How can a small protein grip a surface where greasy side chains lie exposed among charged ones? The ANTAR domain-containing protein from Nocardia posed this problem for a 91-residue minibinder. Helices at the site present leucine, isoleucine, valine and alanine, while nearby arginines and aspartates need either water or a polar partner. Every structure and binding outcome described here was computed, and none was measured.

The target sequence, possibly one domain of the protein, was: MYVCDWSITSALVDEFAERLPDREETDWRVSWLPGRLVTRAQAIAAMELVEMLYDRSVTDTDTVQATIAATAAQLGIRPIDVAVALSSRHPNP

The starting binder was: KLMNLLKLASRLFTNPAAYEDIKESGKVKEAAKILADQLVAMARRTGELSKKEVKAIKKFRKNVDKLSDKEVGKKAKKFALKYEDVIKKAN

This is the structural model for those sequences.
Amino acid sequence: MYVCDWSITSALVDEFAERLPDREETDWRVSWLPGRLVTRAQAIAAMELVEMLYDRSVTDTDTVQATIAATAAQLGIRPIDVAVALSSRHPNP
Amino acid sequence: KLMNLLKLASRLFTNPAAYEDIKESGKVKEAAKILADQLVAMARRTGELSKKEVKAIKKFRKNVDKLSDKEVGKKAKKFALKYEDVIKKAN
Repeated sequence: MYVCDWSITSALVDEFAERLPDREETDWRVSWLPGRLVTRAQAIAAMELVEMLYDRSVTDTDTVQATIAATAAQLGIRPIDVAVALSSRHPNP
Repeated sequence: KLMNLLKLASRLFTNPAAYEDIKESGKVKEAAKILADQLVAMARRTGELSKKEVKAIKKFRKNVDKLSDKEVGKKAKKFALKYEDVIKKAN
């Protein structure tokens, strides 16, 4: 995950976060959370979530599921909300 | 290339705390649709399920909105448990 002052990108997934112009430095948006204004910390959490879900082996344990839930909680959402938001963006062929 | 939504969706029905959460949030049907769609996609990619098994999952998927949340949850949990080993090995 590549974090800088204006953007967060990933080598793993085609999702991103960006800081909004003409707003406070803490005002960010995340590509898979359209219409939401988030903090920089929340944008980082959102990008961590999608990268964790890309790594197929990591979602197998109760520990990883608890980490997913805790990271999602930083965004005020639940694991089901993450699955719903991402399922429409990453349909299986 | 593939998001690991299959394992996430499966755990929503097999983990009691996770299932209680989707019940309380009113998201049982949404979770079940994701699980069913992900199972069909995994079956197409891997060939792990028979045509008959895939047909059963597709029938469930079509009927989710016609069933109660309770019935949906029971059927989704049965699918998640039945294919637990295949789900764990899915790419």

Each step mutated the parent sequence, meaning the best binder so far, and only improvements were carried forward.

The first step was L5W, at a leucine in binder helix 1 that rested against target L86 and S87. Predicted affinity was compromised. The tryptophan added target L53 and A83 and a hydrogen bond to the H90 backbone, while binder A41 lost target N92. Despite its extra contacts, the ring may have been too bulky to let the binder sit comfortably.

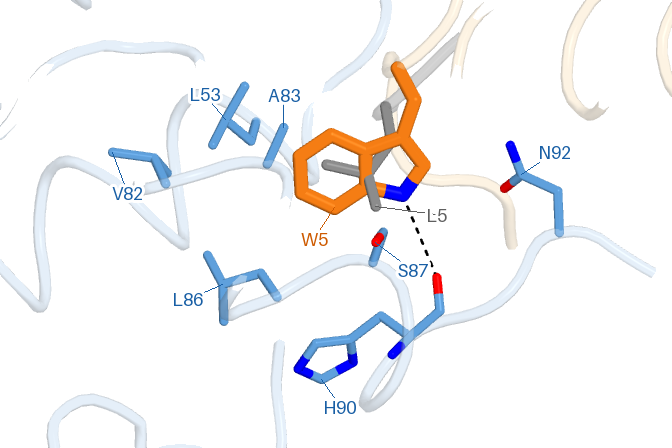
L5W is shown near target L53, A83, L86, S87 and H90, with the old side chain gray, the new one orange and target residues blue. In every panel, a dashed line is a polar contact in that particular model; the text follows the consensus of the predictions, so the two can differ.

N91Y replaced the binder's C-terminal asparagine, which grazed target R56. Relative to the parent sequence, it did not alter the modelled association. The tyrosine found no lasting partner, which probably explains the result, and binder A41 merely traded target N92 for P93.

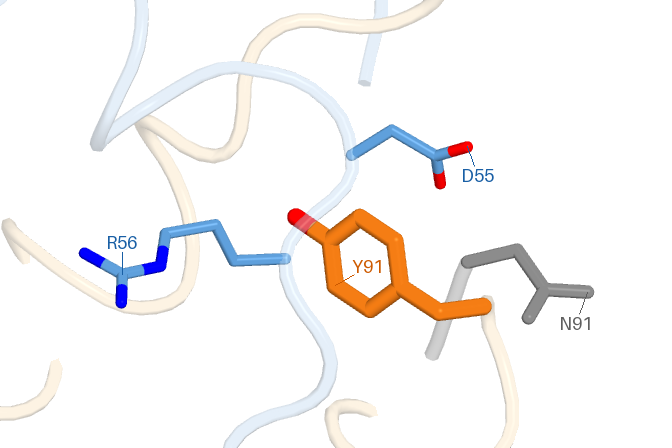
N91Y is shown beside target D55 and R56.

K7A/L12A shortened two side chains in helix 1. The lysine had hydrogen-bonded to the backbone of target R56 and touched D60, and the leucine had leaned on target I80. I'd call the pair neutral for predicted binding. Binder A7 kept target D60 without the hydrogen bond, A12 only brushed target I80, and binder K27 lost its hold on I80. Neither long side chain seemed essential.

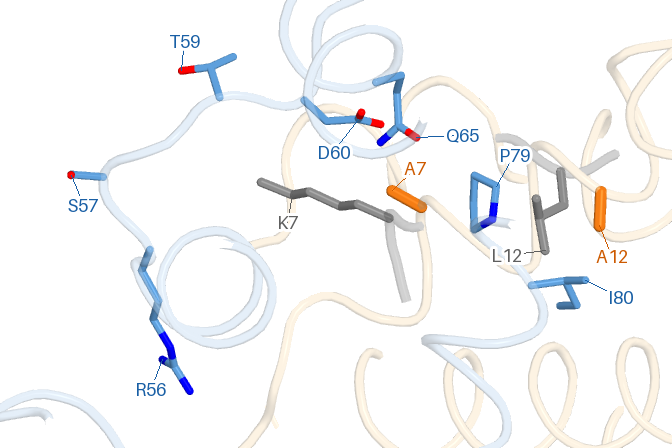
K7A/L12A is shown with target R56, D60, P79 and I80.

R11L removed a helix 1 arginine that formed a salt bridge with target D62 and lay against Q65. Computed affinity was unaltered. The leucine scarcely reached target T61 and Q65, but binder L12 and N15 picked up target P79 and Q65, respectively. Exposed salt bridges often contribute little, and the new packing may have covered any loss.

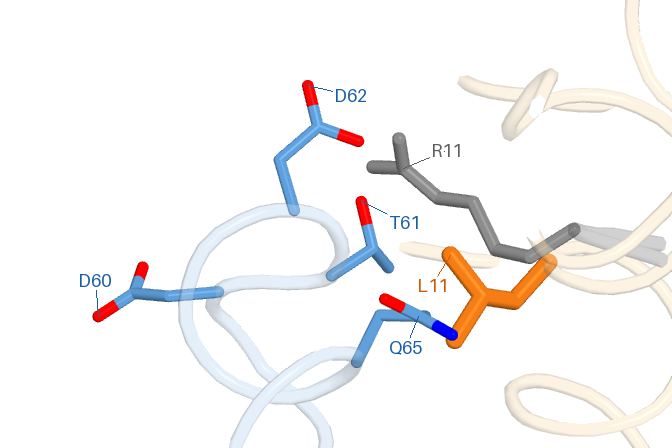
R11L is shown with target T61, D62 and Q65.

I22W/N91Q changed a helix 2 isoleucine touching target I80, along with the terminal residue near target R56. The predicted association matched that of the parent sequence. Both new residues kept the old partners, while binder L12 gained target P79 and binder R44 hydrogen-bonded to the backbone of target P93. Position 22 apparently had room for a large ring but little use for it.

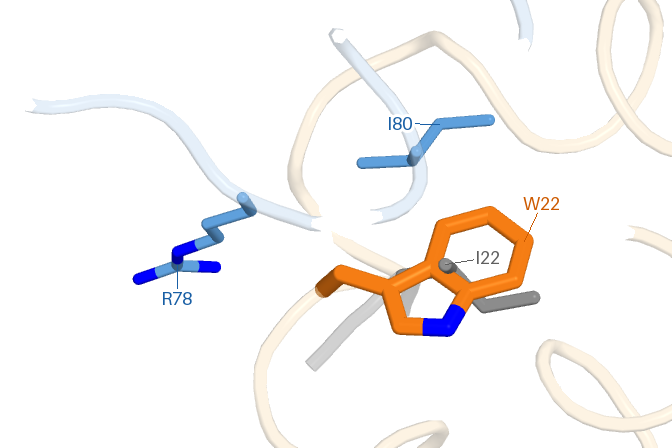
I22W is shown beside target R78 and I80.

L12K/K27N altered two residues that covered target I80, of which the helix 3 lysine also formed a salt bridge with target D81. I'd call this a heavy loser for predicted binding. No reliable pose emerged, so new contacts could not be read. A charge beside I80 could have been costly where alanine was tolerated, but so could the loss of the salt bridge, and the two were not separated.

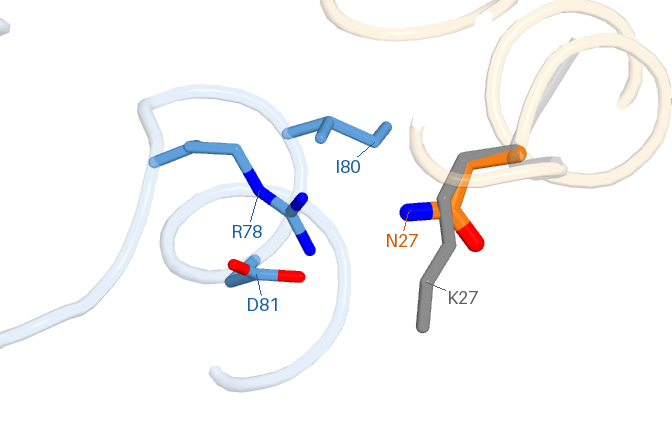
K27N is shown near target R78, I80 and D81, with the variant laid onto the parent's pose.

L2K/V54L combined a loop position that skimmed target Y54 and P93 with a helix 4 position lacking any stable target contact. Expected affinity was unchanged. The lysine settled against target P93, binder N15 gained a hydrogen bond to target D62, and binder R11 left target Q65. These small exchanges may have cancelled out.

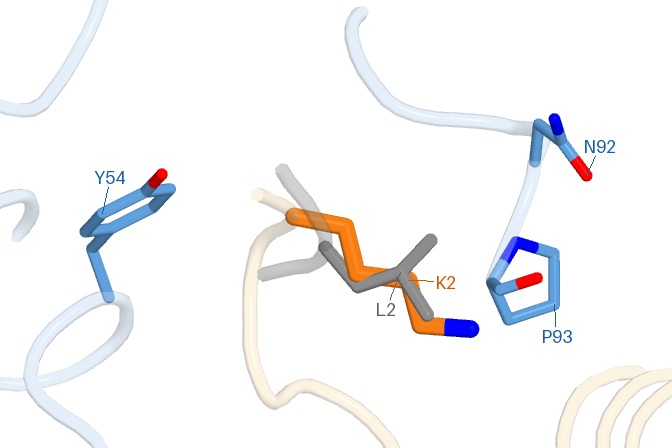
L2K is shown with target Y54, N92 and P93.

E30D took one methylene from a helix 3 glutamate that lay against target V84. Relative to the parent sequence, it strengthened the predicted association and was carried forward. The aspartate made only glancing contact with target I80 and V84, so no new interaction explained the gain. Perhaps the shorter side chain kept its charge off a nonpolar surface.

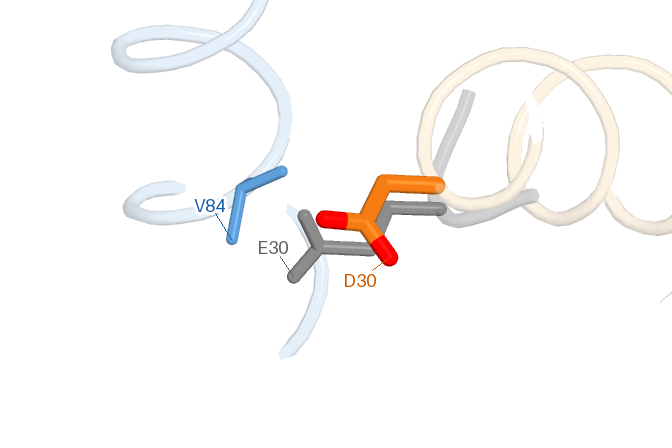
E30D is shown beside target V84.

L8K, made in the new parent sequence, replaced a helix 1 leucine seated on target A83. I'd call it a loser for modelled binding, by a wide margin. The binder could no longer be placed with confidence. The likely cause was the cost of stripping water from a charged amine in hydrophobic surroundings.

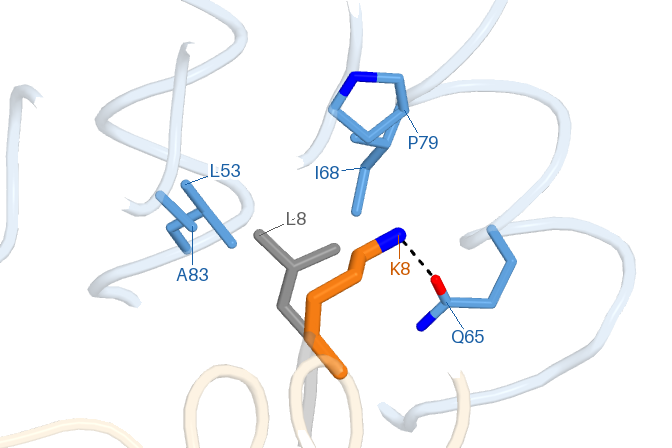
L8K is shown among target L53, I68, P79 and A83.

L2Y returned to the loop leucine, which now rested on target R56. Predicted affinity was unaltered. The tyrosine lightly touched target L53, Y54 and R56, and binder Q38 lost its hydrogen bond to target N92. The ring seemed to find no snug place to sit.

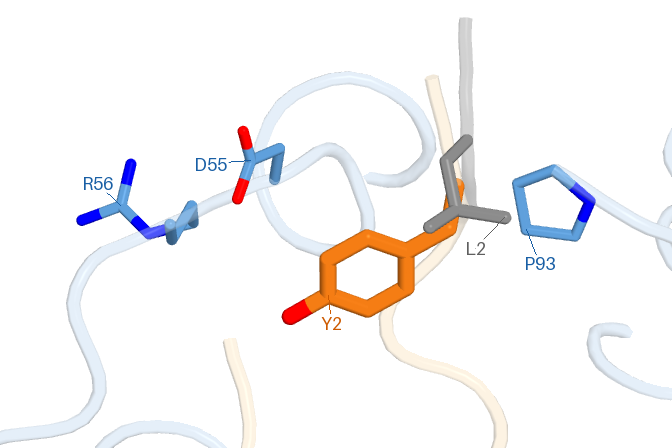
L2Y is shown with target D55, R56 and P93.

M3P/R11Y changed two positions along helix 1. The methionine had contacted target V50, L53, Y54 and H90, and the arginine had met target T61, Q65 and its salt-bridge partner D62. The pair strengthened the computed association and joined E30D in the parent sequence. Binder P3 lay against target Y54 and R56, Y11 against target Q65 and P79, and binder L2 now reached target L53, Y54 and L86. Proline suits the first turn of a helix and may have steered L2 toward the patch that methionine vacated, while tyrosine offered a broad packing face. Neither mutation could be credited alone.

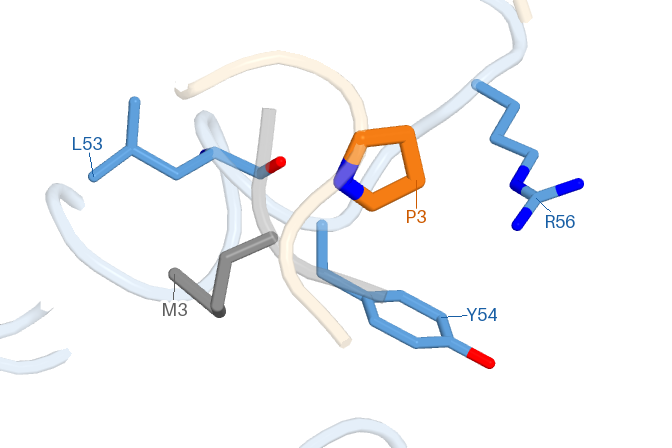
M3P is shown near target L53, Y54 and R56, with the old binder laid onto the new pose.

L5K put an amine where leucine now contacted target A83 and S87. I'd call it a severe loser for predicted binding. The lysine lay along target L86 and S87, but binder L2 lost target L53 and L86, and binder P3 lost target Y54. A new salt bridge from binder D21 to target R78 did not compensate. Charge at this position probably unsettled the neighboring hydrophobic cluster.

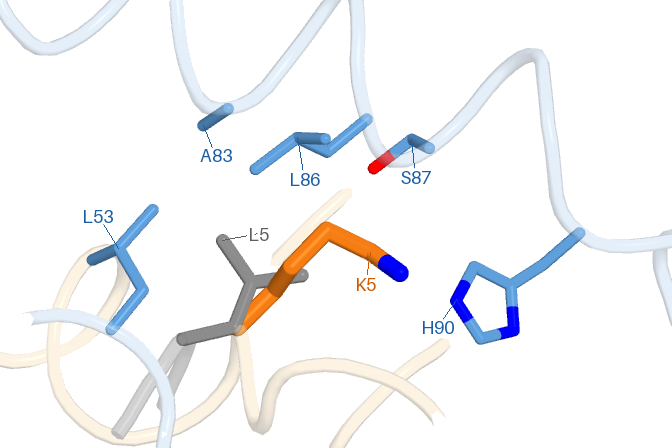
L5K is shown among target L53, A83, L86 and S87.

K1S replaced the binder's first residue, which only brushed target Y54 and H90. Predicted affinity improved, and the serine entered the parent sequence. It made faint contacts with target Y54 and the loop from H90 to P93, too light to explain the gain. A small, uncharged residue may simply have been easier to accommodate.

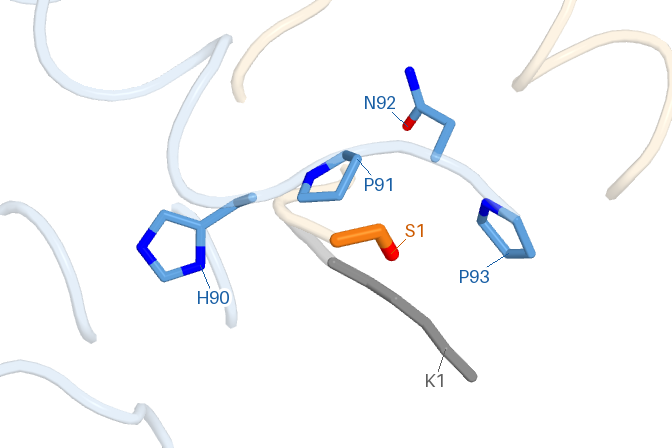
K1S is shown beside target H90, P91, N92 and P93.

D21S removed a helix 2 carboxylate lying against target R78. Relative to the parent sequence, it did not alter the expected association. The serine hardly reached R78, binder L12 lost target P79, and binder K7 gained a hydrogen bond to the backbone of target V58. An acid beside this arginine appeared dispensable.

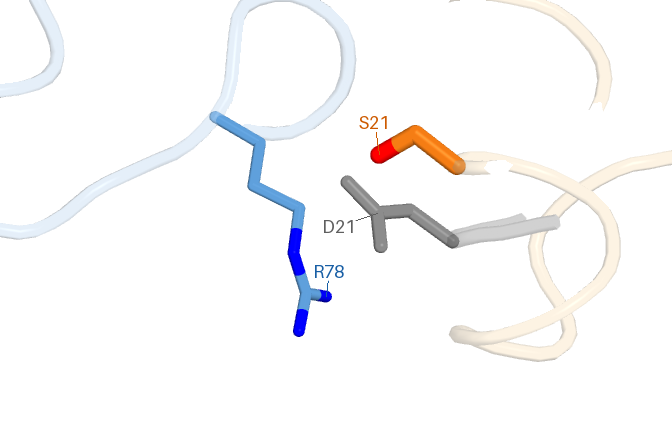
D21S is shown beside target R78.

Y11H/L12F changed adjacent residues, the tyrosine resting on target Q65 and P79 and the leucine on target P79 and I80. I'd call the combination neutral for computed binding. The histidine kept only Q65, while the phenylalanine held both old partners and added target A83. Binder L2, L8 and D21 lost target V50, A83 and R78, respectively, suggesting that packing had merely been redistributed.

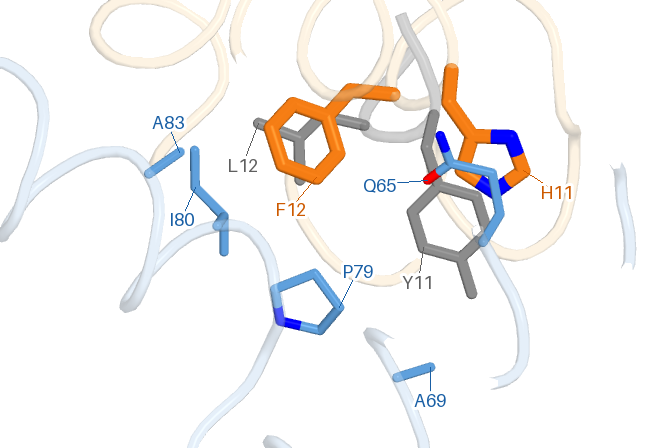
Y11H/L12F is shown with target Q65, P79, I80 and A83.

L2P/R45K replaced the loop leucine, by now surrounded by target V50, L53, Y54, L86 and H90, and a helix 3 arginine close to target R56. Modelled affinity was compromised. The proline lost V50 and L86, although binder S1 gained a hydrogen bond to target N92. Because the lysine still placed a positive charge near R56, reduced packing at position 2 seemed the likelier cause, but it was not isolated.

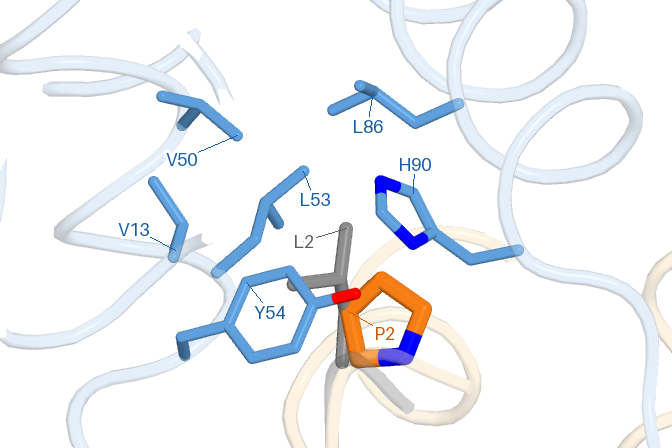
L2P is shown among target V50, L53, Y54, L86 and H90.

D21Q substituted a longer, neutral amide for the aspartate touching target R78. The predicted association stayed level with that of the parent sequence. The glutamine retained R78, while binder L12 lost target P79. As with serine, the charge at this position seemed to matter little.

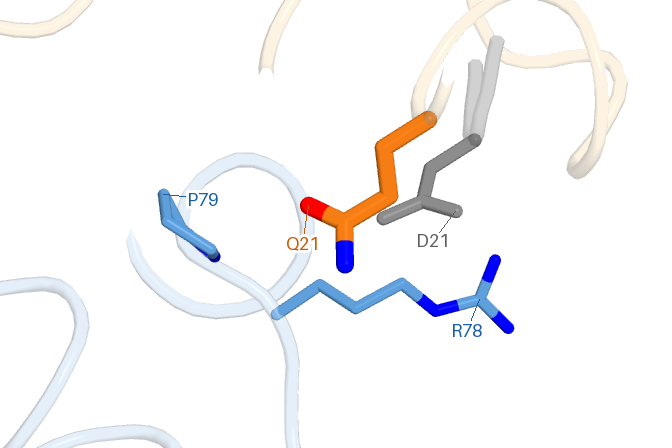
D21Q is shown with target R78 and P79.

L12I moved the branch point of the side chain covering target P79 and I80. I'd call it neutral for predicted binding. The isoleucine kept both contacts, consistent with a surface that accepted several nonpolar shapes.

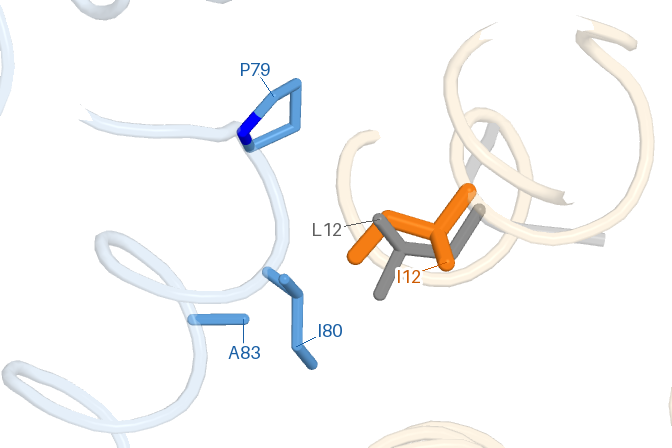
L12I is shown with target P79, I80 and A83.

D30A removed the carboxylate from a residue that just grazed target V84. Computed affinity was unaltered. The alanine touched V84 just as lightly, suggesting that the earlier gain came from removing glutamate and did not depend on aspartate itself.

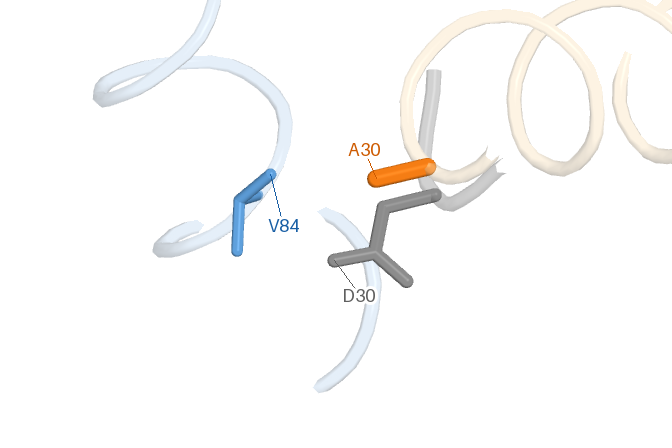
D30A is shown beside target V84.

The best design overall was K1S/M3P/R11Y/E30D, which had a confidently modelled interface and ranked far above the starting binder in predicted binding.

Its sequence was: SLPNLLKLASYLFTNPAAYEDIKESGKVKDAAKILADQLVAMARRTGELSKKEVKAIKKFRKNVDKLSDKEVGKKAKKFALKYEDVIKKAN

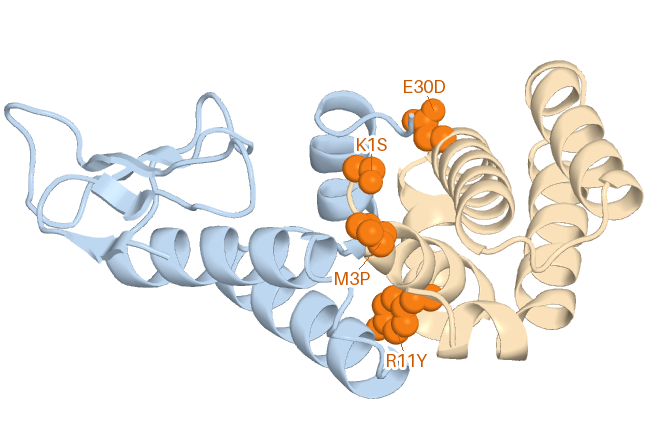
The whole complex is shown with the target pale blue, the binder pale orange and the side chains of K1S/M3P/R11Y/E30D as orange spheres.

The predictions favored a hydrophobic strip running from the binder's N-terminal loop along helix 1. L2 lay among target V50, L53, Y54, L86 and H90, L5 on target A83 and S87, and L8 against target I68, P79, V82 and A83. Binder I22 and I34 extended the cover over target I80 and V84. Polar support came from binder N4, which hydrogen-bonded to the target backbone at M52, L53, D55 and V58 but was never varied, and from binder K27, which paired with target D81 but was never varied alone.

Around that strip, the models preferred serine to lysine at binder position 1, proline at 3 together with tyrosine at 11, and a short side chain at 30. Position 12 accepted nonpolar residues of several sizes, and positions 21 and 91 were indifferent to the substitutions tried. The predictions argued most strongly against lysine at 5 or 8 and the L12K/K27N pair, and also against tryptophan at 5 and the L2P/R45K pair. They favored leucine-sized nonpolar side chains at the center of this site, with charge kept to its edges.